Minibinder design against a transposase

The site on this transposase posed a mixed chemical problem: large aromatic side chains lay beside charged residues and exposed backbone groups. A binder had to cover the rings without leaving polar atoms buried and unpaired. A structure prediction model supplied every structure and outcome here, and none was measured.

Target sequence: MTVARQLTAQLSLRKSLSYTGISHNKWYYSKTKRDMSIDKAVSDTVQKIGTARPTYGTRRMAAAASRELHIPVNRKKIQRIFHKLGWIEPAKTKKDIIVSKKKLFKPTAPNQLWQTDMTYVWCGVDGWCYCFNVIDTFSRKWISYSFDVTASKNAAVDSITNAIAIAKPDCSKLVIRTDNGSQYVSKKFRESISIFGARQEFIWHHTPQQNGHVESFHKTLKKEYIWPHEFANYQDAESIIADAYADYNSSRIHSSLGYVTPDEFLVSWEMKHK

Starting binder, 73 residues: SREEAEERRLRADARRFAQAIRRGEEPLSALNAFPDLSGREKQLLHDAGEEADGDEEELVERFLEMYREFRAR

Co-folded model of the target and the binder:
Amino acid sequence: MTVARQLTAQLSLRKSLSYTGISHNKWYYSKTKRDMSIDKAVSDTVQKIGTARPTYGTRRMAAAASRELHIPVNRKKIQRIFHKLGWIEPAKTKKDIIVSKKKLFKPTAPNQLWQTDMTYVWCGVDGWCYCFNVIDTFSRKWISYSFDVTASKNAAVDSITNAIAIAKPDCSKLVIRTDNGSQYVSKKFRESISIFGARQEFIWHHTPQQNGHVESFHKTLKKEYIWPHEFANYQDAESIIADAYADYNSSRIHSSLGYVTPDEFLVSWEMKHK
Amino acid sequence: SREEAEERRLRADARRFAQAIRRGEEPLSALNAFPDLSGREKQLLHDAGEEADGDEEELVERFLEMYREFRAR
Repeated sequence: MTVARQLTAQLSLRKSLSYTGISHNKWYYSKTKRDMSIDKAVSDTVQKIGTARPTYGTRRMAAAASRELHIPVNRKKIQRIFHKLGWIEPAKTKKDIIVSKKKLFKPTAPNQLWQTDMTYVWCGVDGWCYCFNVIDTFSRKWISYSFDVTASKNAAVDSITNAIAIAKPDCSKLVIRTDNGSQYVSKKFRESISIFGARQEFIWHHTPQQNGHVESFHKTLKKEYIWPHEFANYQDAESIIADAYADYNSSRIHSSLGYVTPDEFLVSWEMKHK
Repeated sequence: SREEAEERRLRADARRFAQAIRRGEEPLSALNAFPDLSGREKQLLHDAGEEADGDEEELVERFLEMYREFRAR
């Protein structure tokens, strides 16, 4: 501080702070009193949330802290806290900017468009296991899953059957979008969808972005719930997936929803559209 | 040299894995190209392959990079 004060007498404040390596904001910060109780509360809250959710970047953390403290917490304060704690913000994933000139069916309400697909989970002695997931694209709700040691055509149908039992949609207004995988082109799957009264919609070949919501869901499932674990067997993985199902829908906030959970989004939407 | 021959062999095995991922084939048998992987490492390699947008050669280079990182630990 002494060197910076001497230089300030001869140079503009910004230039003198630049020579000492003291940023303009740091200089004023050290000279002004701040509400230290609020700063401590934010730091304590960030540490608590970050321990439970180590994948949260600064933007999601700012939203989460703001929600818990009921005060606005800006991203810059979160960045400073991360720096002080030595936490590294996850690298930003490059997004595809490909915009389709024609969109397939576009929902205007929950349970109008479901996307479904399968992903693999390594389960130790039981080998690769198969997780069939059903996502409501409007609310991002993880409606249901089917997790099996075999990739049977029953598992794909079971995931939809479970989703219908849970969400109880108007099937006459429901579109179920799938890729062209053998489980989804099968007569069994197509007839099951027809029996429910819903319509199946296939993505176009080589156009995976048309199933992008379930693809984005699988990235979240893997990064936040699967990759942190070493599963010894099927039961280990199934236990974690069951916990993830509850956490994803009721506790994890989503940027695409304005940083609320899928369950909160649905409650809010239903209240507005009674 | 021995090192060059092993690198060529590893690259060929990485290509077989990349091709299996691109064909939508079951990944377990193709993972034999990367011996001594933990379960988590198998999961990470598989998921990187499913997430990748690049062509076969880009996928091969990504797998080799990940494998070398796993072995450097």

The target presented Tyr120, Trp122 and Trp128 on strands, Lys222, Lys223 and Ile226 on a helix, and Trp227 to Glu230 on a loop. The starting binder met them with helices 2 and 3 and nearby loops. Each step made one mutation in the current lead, initially the starting binder, and was judged against it.

Step 1. Gln43→Tyr changed a helix 3 residue that hydrogen-bonded to the target backbone at Tyr120 and Trp122 and rested against Ile226. It was predicted to be harmful and was dropped. Tyrosine touched more of the target, including Trp128 and Trp227, but lost the Tyr120 backbone bond, and the binder shifted. Extra packing apparently could not replace the amide's ability to both donate and accept hydrogen bonds.

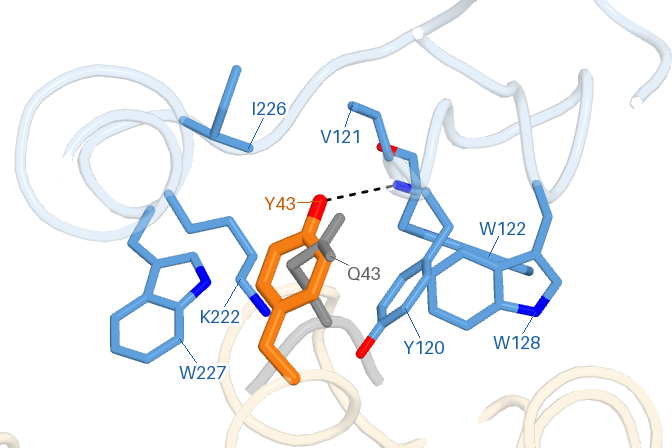
Gln43→Tyr near target Tyr120, Trp122 and Ile226, with the old side chain gray, the new one orange and target residues blue. Dashes in these pictures mark polar contacts in a single prediction; the description keeps to bonds found in a majority of the models.

Step 2. Leu28→Asp replaced a helix 2 side chain lying against target Trp122 and Trp128. The mutation was expected to enhance affinity and entered the current lead. Aspartate packed against target Tyr120, Trp128 and Tyr130 and hydrogen-bonded to Tyr130, while binder Met66 and Phe70 reached target Trp227. These rings carry polar groups, which may explain why an acid suited them.

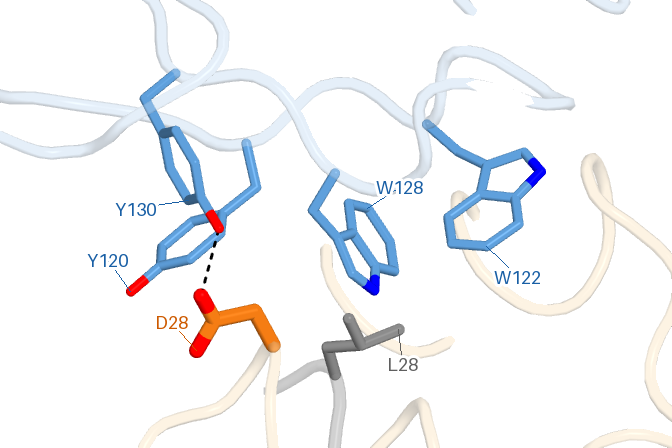
Leu28→Asp with target Tyr120, Trp122, Trp128 and Tyr130.

Step 3. Gly39→Asp added a side chain in helix 3, where glycine had only grazed target Trp122. Predicted to be very harmful, it was discarded. Aspartate packed against Trp122 and hydrogen-bonded to it, while binder Pro27 left target Tyr120. The contacts did not explain so large a loss, though repulsion from nearby target Glu230 was possible.

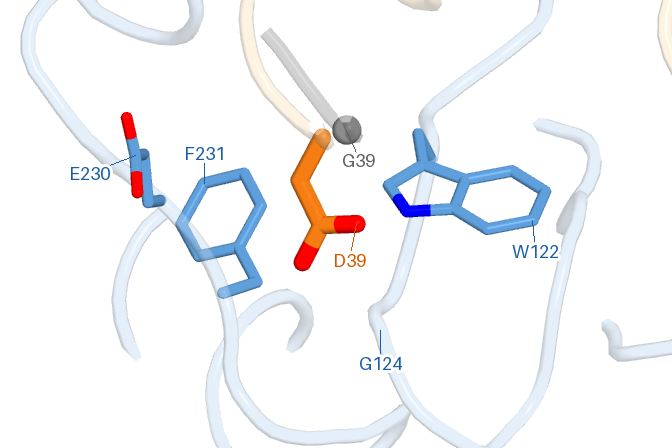
Gly39→Asp with target Trp122, Gly124, Glu230 and Phe231.

Step 4. Asp47→Ile removed a helix 3 carboxylate that formed a salt bridge with target Lys222 and a hydrogen bond with Trp227. Affinity was expected to fall sharply, and the lead kept aspartate. The variant could not be placed reliably on the target, probably because a hydrocarbon side chain could satisfy neither partner.

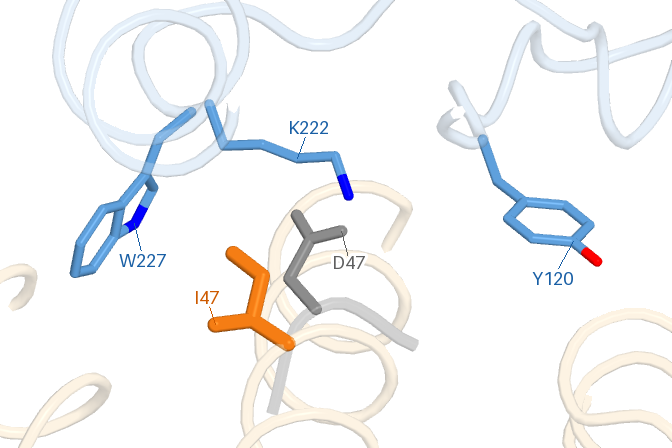
Asp47→Ile with target Tyr120, Lys222 and Trp227.

Step 5. Gln43→Lys again replaced the amide bonded to the target backbone at Tyr120 and Trp122. This was predicted to be severely harmful and was not kept. No dependable binding arrangement emerged. Lysine's side chain cannot accept a hydrogen bond and would bring a charge close to target Ile226, so, like tyrosine, it seemed a poor match for this backbone.

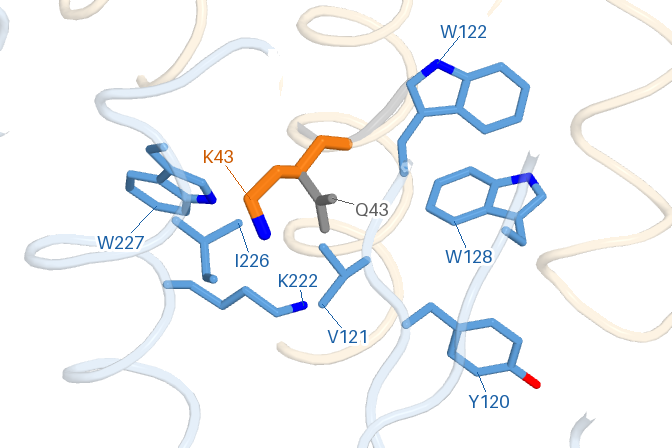
Gln43→Lys laid onto the earlier design's pose, with target Tyr120, Trp122 and Ile226.

Step 6. Glu69→Gly removed a helix 4 side chain with no persistent target contact. It was predicted to be harmless but brought no gain, so glutamate stayed. Glycine also stayed clear of the target, suggesting that this lead depended little on the position.

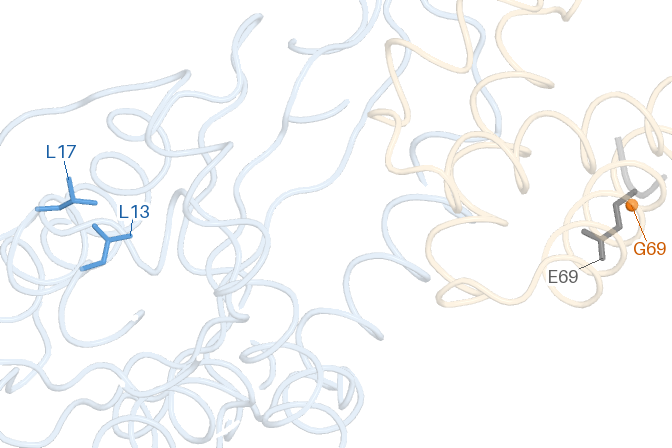
Glu69→Gly with target Leu13 and Leu17.

Step 7. Pro27→Tyr enlarged a helix 2 residue that sat against target Tyr120. The mutation was expected to reduce affinity and was set aside. Tyrosine found no lasting partner, and the binder moved, separating its Asp28 from target Tyr120 and Tyr130 and its Lys42 from Trp128. Compact, rigid proline may have helped seat this helix.

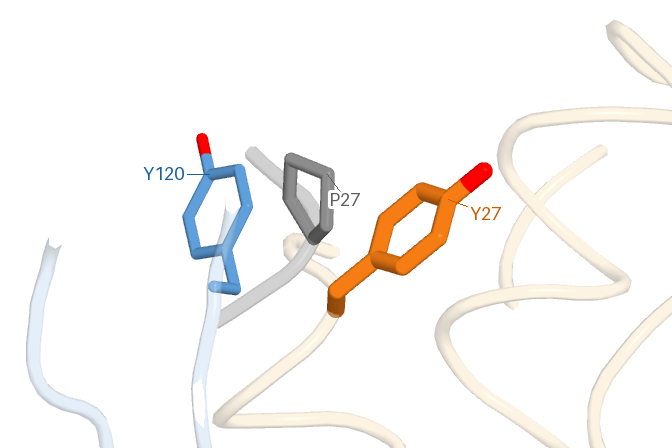
Pro27→Tyr beside target Tyr120.

Step 8. Asn32→Met altered a helix 2 residue in faint contact with target Trp122 and Trp128. The prediction was that it would be harmful, and asparagine remained. Methionine made no regular contact, and in the shifted complex binder Asp28 gave up target Tyr120 and Tyr130 while hydrogen-bonding to Trp128. The cost was probably indirect.

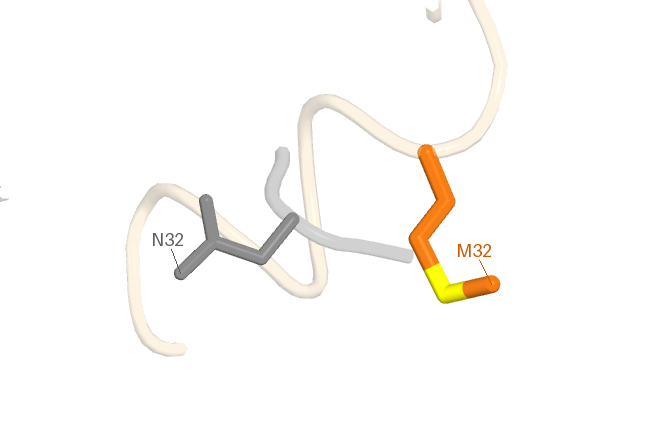
Asn32→Met with the old binder laid onto the new pose and no target residue close enough to be drawn.

Step 9. Lys42→Ala shortened a helix 3 side chain lying along target Trp122 and Trp128. Expected to reduce affinity greatly, it went no further. The modelled complex had no trustworthy orientation. Lysine can lay its carbon chain on an indole ring and bring its charge near the ring face, and alanine presumably gave up both advantages.

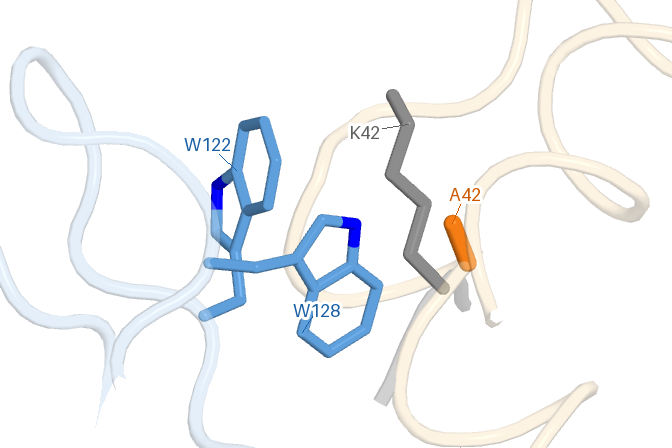
Lys42→Ala with target Trp122 and Trp128.

Step 10. Arg40→Leu replaced a helix 3 residue that hydrogen-bonded to the backbone of target Trp227 and, through its own backbone, to Glu230. The exchange was predicted to be harmless, with no advantage, and arginine was retained. Leucine packed against Trp227, and binder Glu69 formed a salt bridge with target Lys223. These gains plausibly balanced the lost bonds.

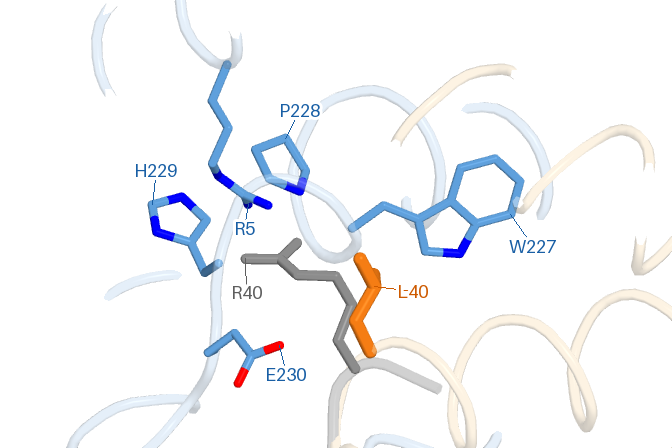
Arg40→Leu with target Trp227, Pro228, His229 and Glu230.

Step 11. Arg73→Gln changed the binder's last residue, which had no stable hold on the target. Affinity was expected to stay about the same, and the lead was unchanged. Glutamine was equally unattached, so the positive charge seemed to matter little.

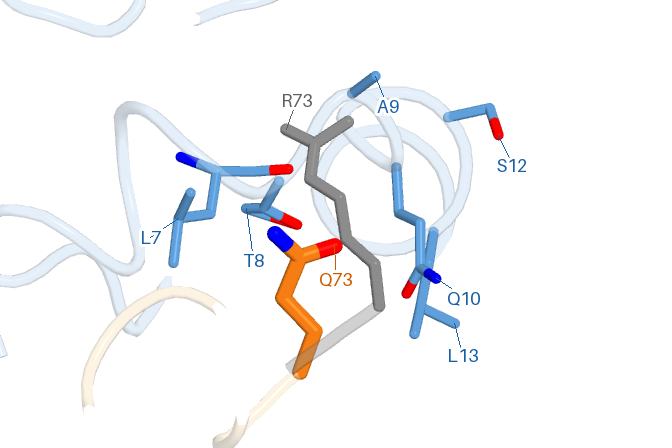
Arg73→Gln near target Leu7, Gln10 and Leu13.

Step 12. Arg73→Tyr put a ring on that same unattached residue. It was predicted to be helpful and joined the current lead. Tyr73 and binder Phe70 both packed against target Pro228, and binder Arg40 bonded to its backbone, although binder Pro27, Glu50 and Glu51 lost contacts. Aromatic rings stack well on proline, and since glutamine had made no difference, the ring was a likelier cause than loss of charge.

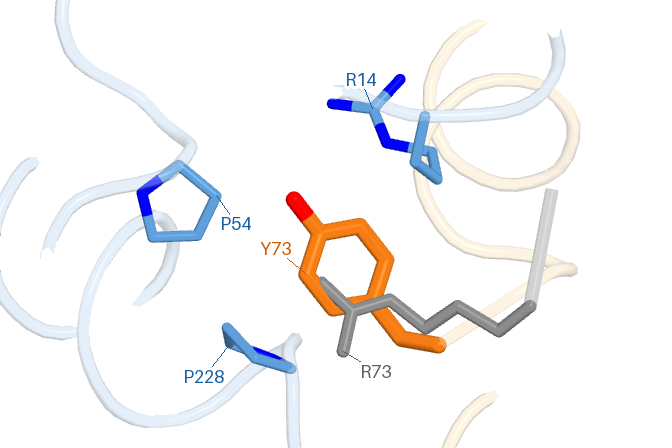
Arg73→Tyr with the old binder laid onto the new pose, showing target Arg14, Pro54 and Pro228.

Step 13. Glu50→Trp added bulk in helix 3, where glutamate just brushed target Tyr120. A large drop in affinity was expected, and the mutation was rejected. Tryptophan packed against Tyr120, but the binder shifted and its Asp28 lost that ring, the Tyr130 hydrogen bond and its backbone bond to target Trp128. The new ring seemed to disrupt more than it added.

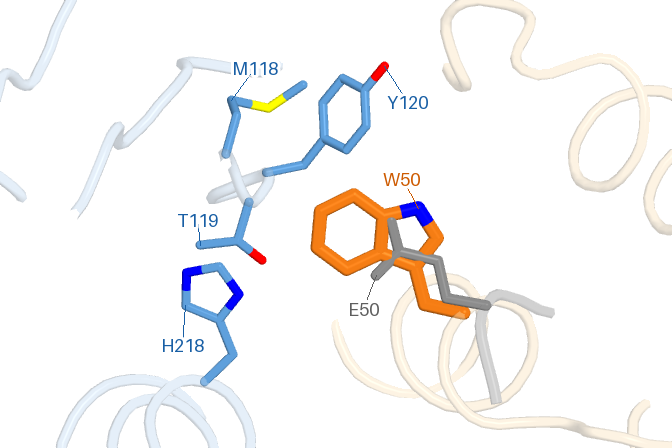
Glu50→Trp with target Met118, Thr119, Tyr120 and His218.

Step 14. Asp28→Glu lengthened the helix 2 acid that touched target Tyr120 and hydrogen-bonded to Tyr130 and, through its own backbone, to Trp128. This was predicted to be helpful, and the variant became the current lead. The binder shifted, with glutamate keeping the Tyr120 and Trp128 contacts but not the Tyr130 bond. That bond thus seemed dispensable, though the contacts left the gain unexplained.

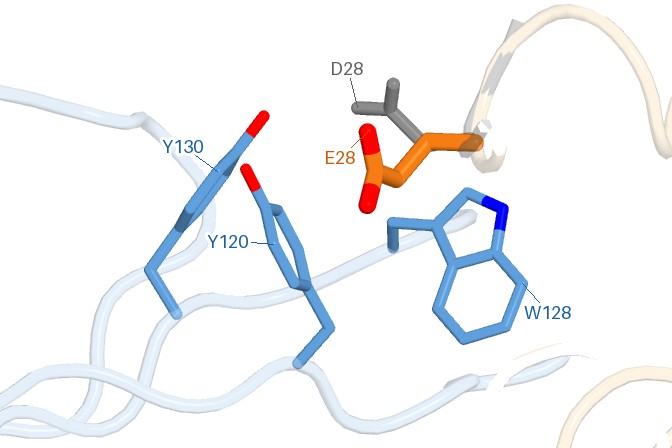
Asp28→Glu with target Tyr120, Trp128 and Tyr130.

Step 15. Phe70→Trp enlarged a helix 4 ring nestled against target Lys223, Trp227 and Pro228. It was predicted to be highly harmful, so phenylalanine stayed. Tryptophan only skimmed Trp227, and as the binder moved, its Asp47 stopped packing against Trp227 and its Tyr73 left Pro228. The indole was probably too large for this space.

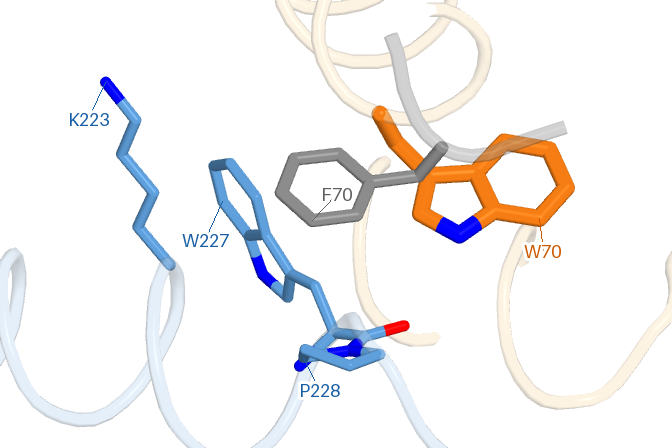
Phe70→Trp with target Lys223, Trp227 and Pro228.

Step 16. Leu31→Met swapped a helix 2 side chain resting on target Trp128. Predicted to be harmless but no better, it was not adopted. Methionine held the same contact despite a shift of the binder, suggesting that either nonpolar side chain could cover this ring.

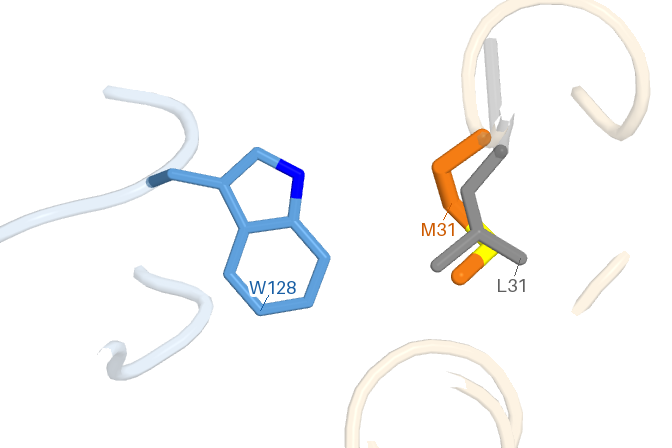
Leu31→Met beside target Trp128.

The best design came from step 14 and differed from the start by Leu28→Glu and Arg73→Tyr. It was expected to have much higher affinity than the starting binder, and its interface was predicted with confidence.

Final binder: SREEAEERRLRADARRFAQAIRRGEEPESALNAFPDLSGREKQLLHDAGEEADGDEEELVERFLEMYREFRAY

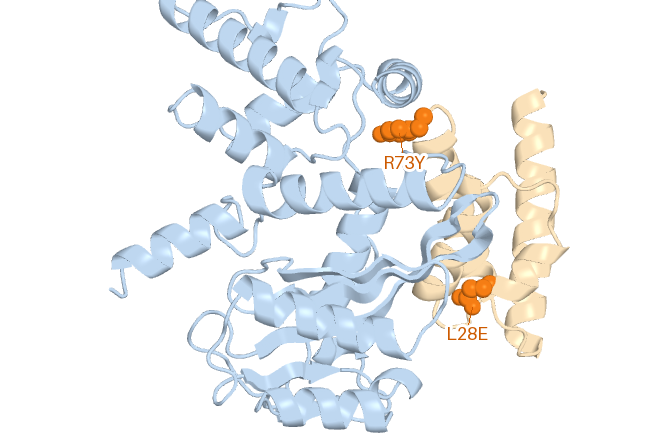
The final complex, with the target pale blue, the binder pale orange and the side chains that differ from the start as orange spheres.

The predictions favored a binder centred on helix 3, with an amide at 43 for the target backbone at Tyr120 and Trp122, a carboxylate at 47 for Lys222 and Trp227, and a long lysine at 42 against Trp122. Beside target Tyr120 and Trp128, they preferred an acid at binder position 28, glutamate most of all, and accepted leucine or methionine at 31. Toward the target's Trp227 and Pro228, they favored phenylalanine at binder position 70 and tyrosine at 73, while 40 tolerated arginine or leucine. They argued against replacing binder Gln43, Asp47 or Lys42, putting an acid at 39, or adding bulk at 27, 32, 50 or 70. On this aromatic surface, larger rings often displaced existing contacts, and the one that helped sat at a previously unattached chain end.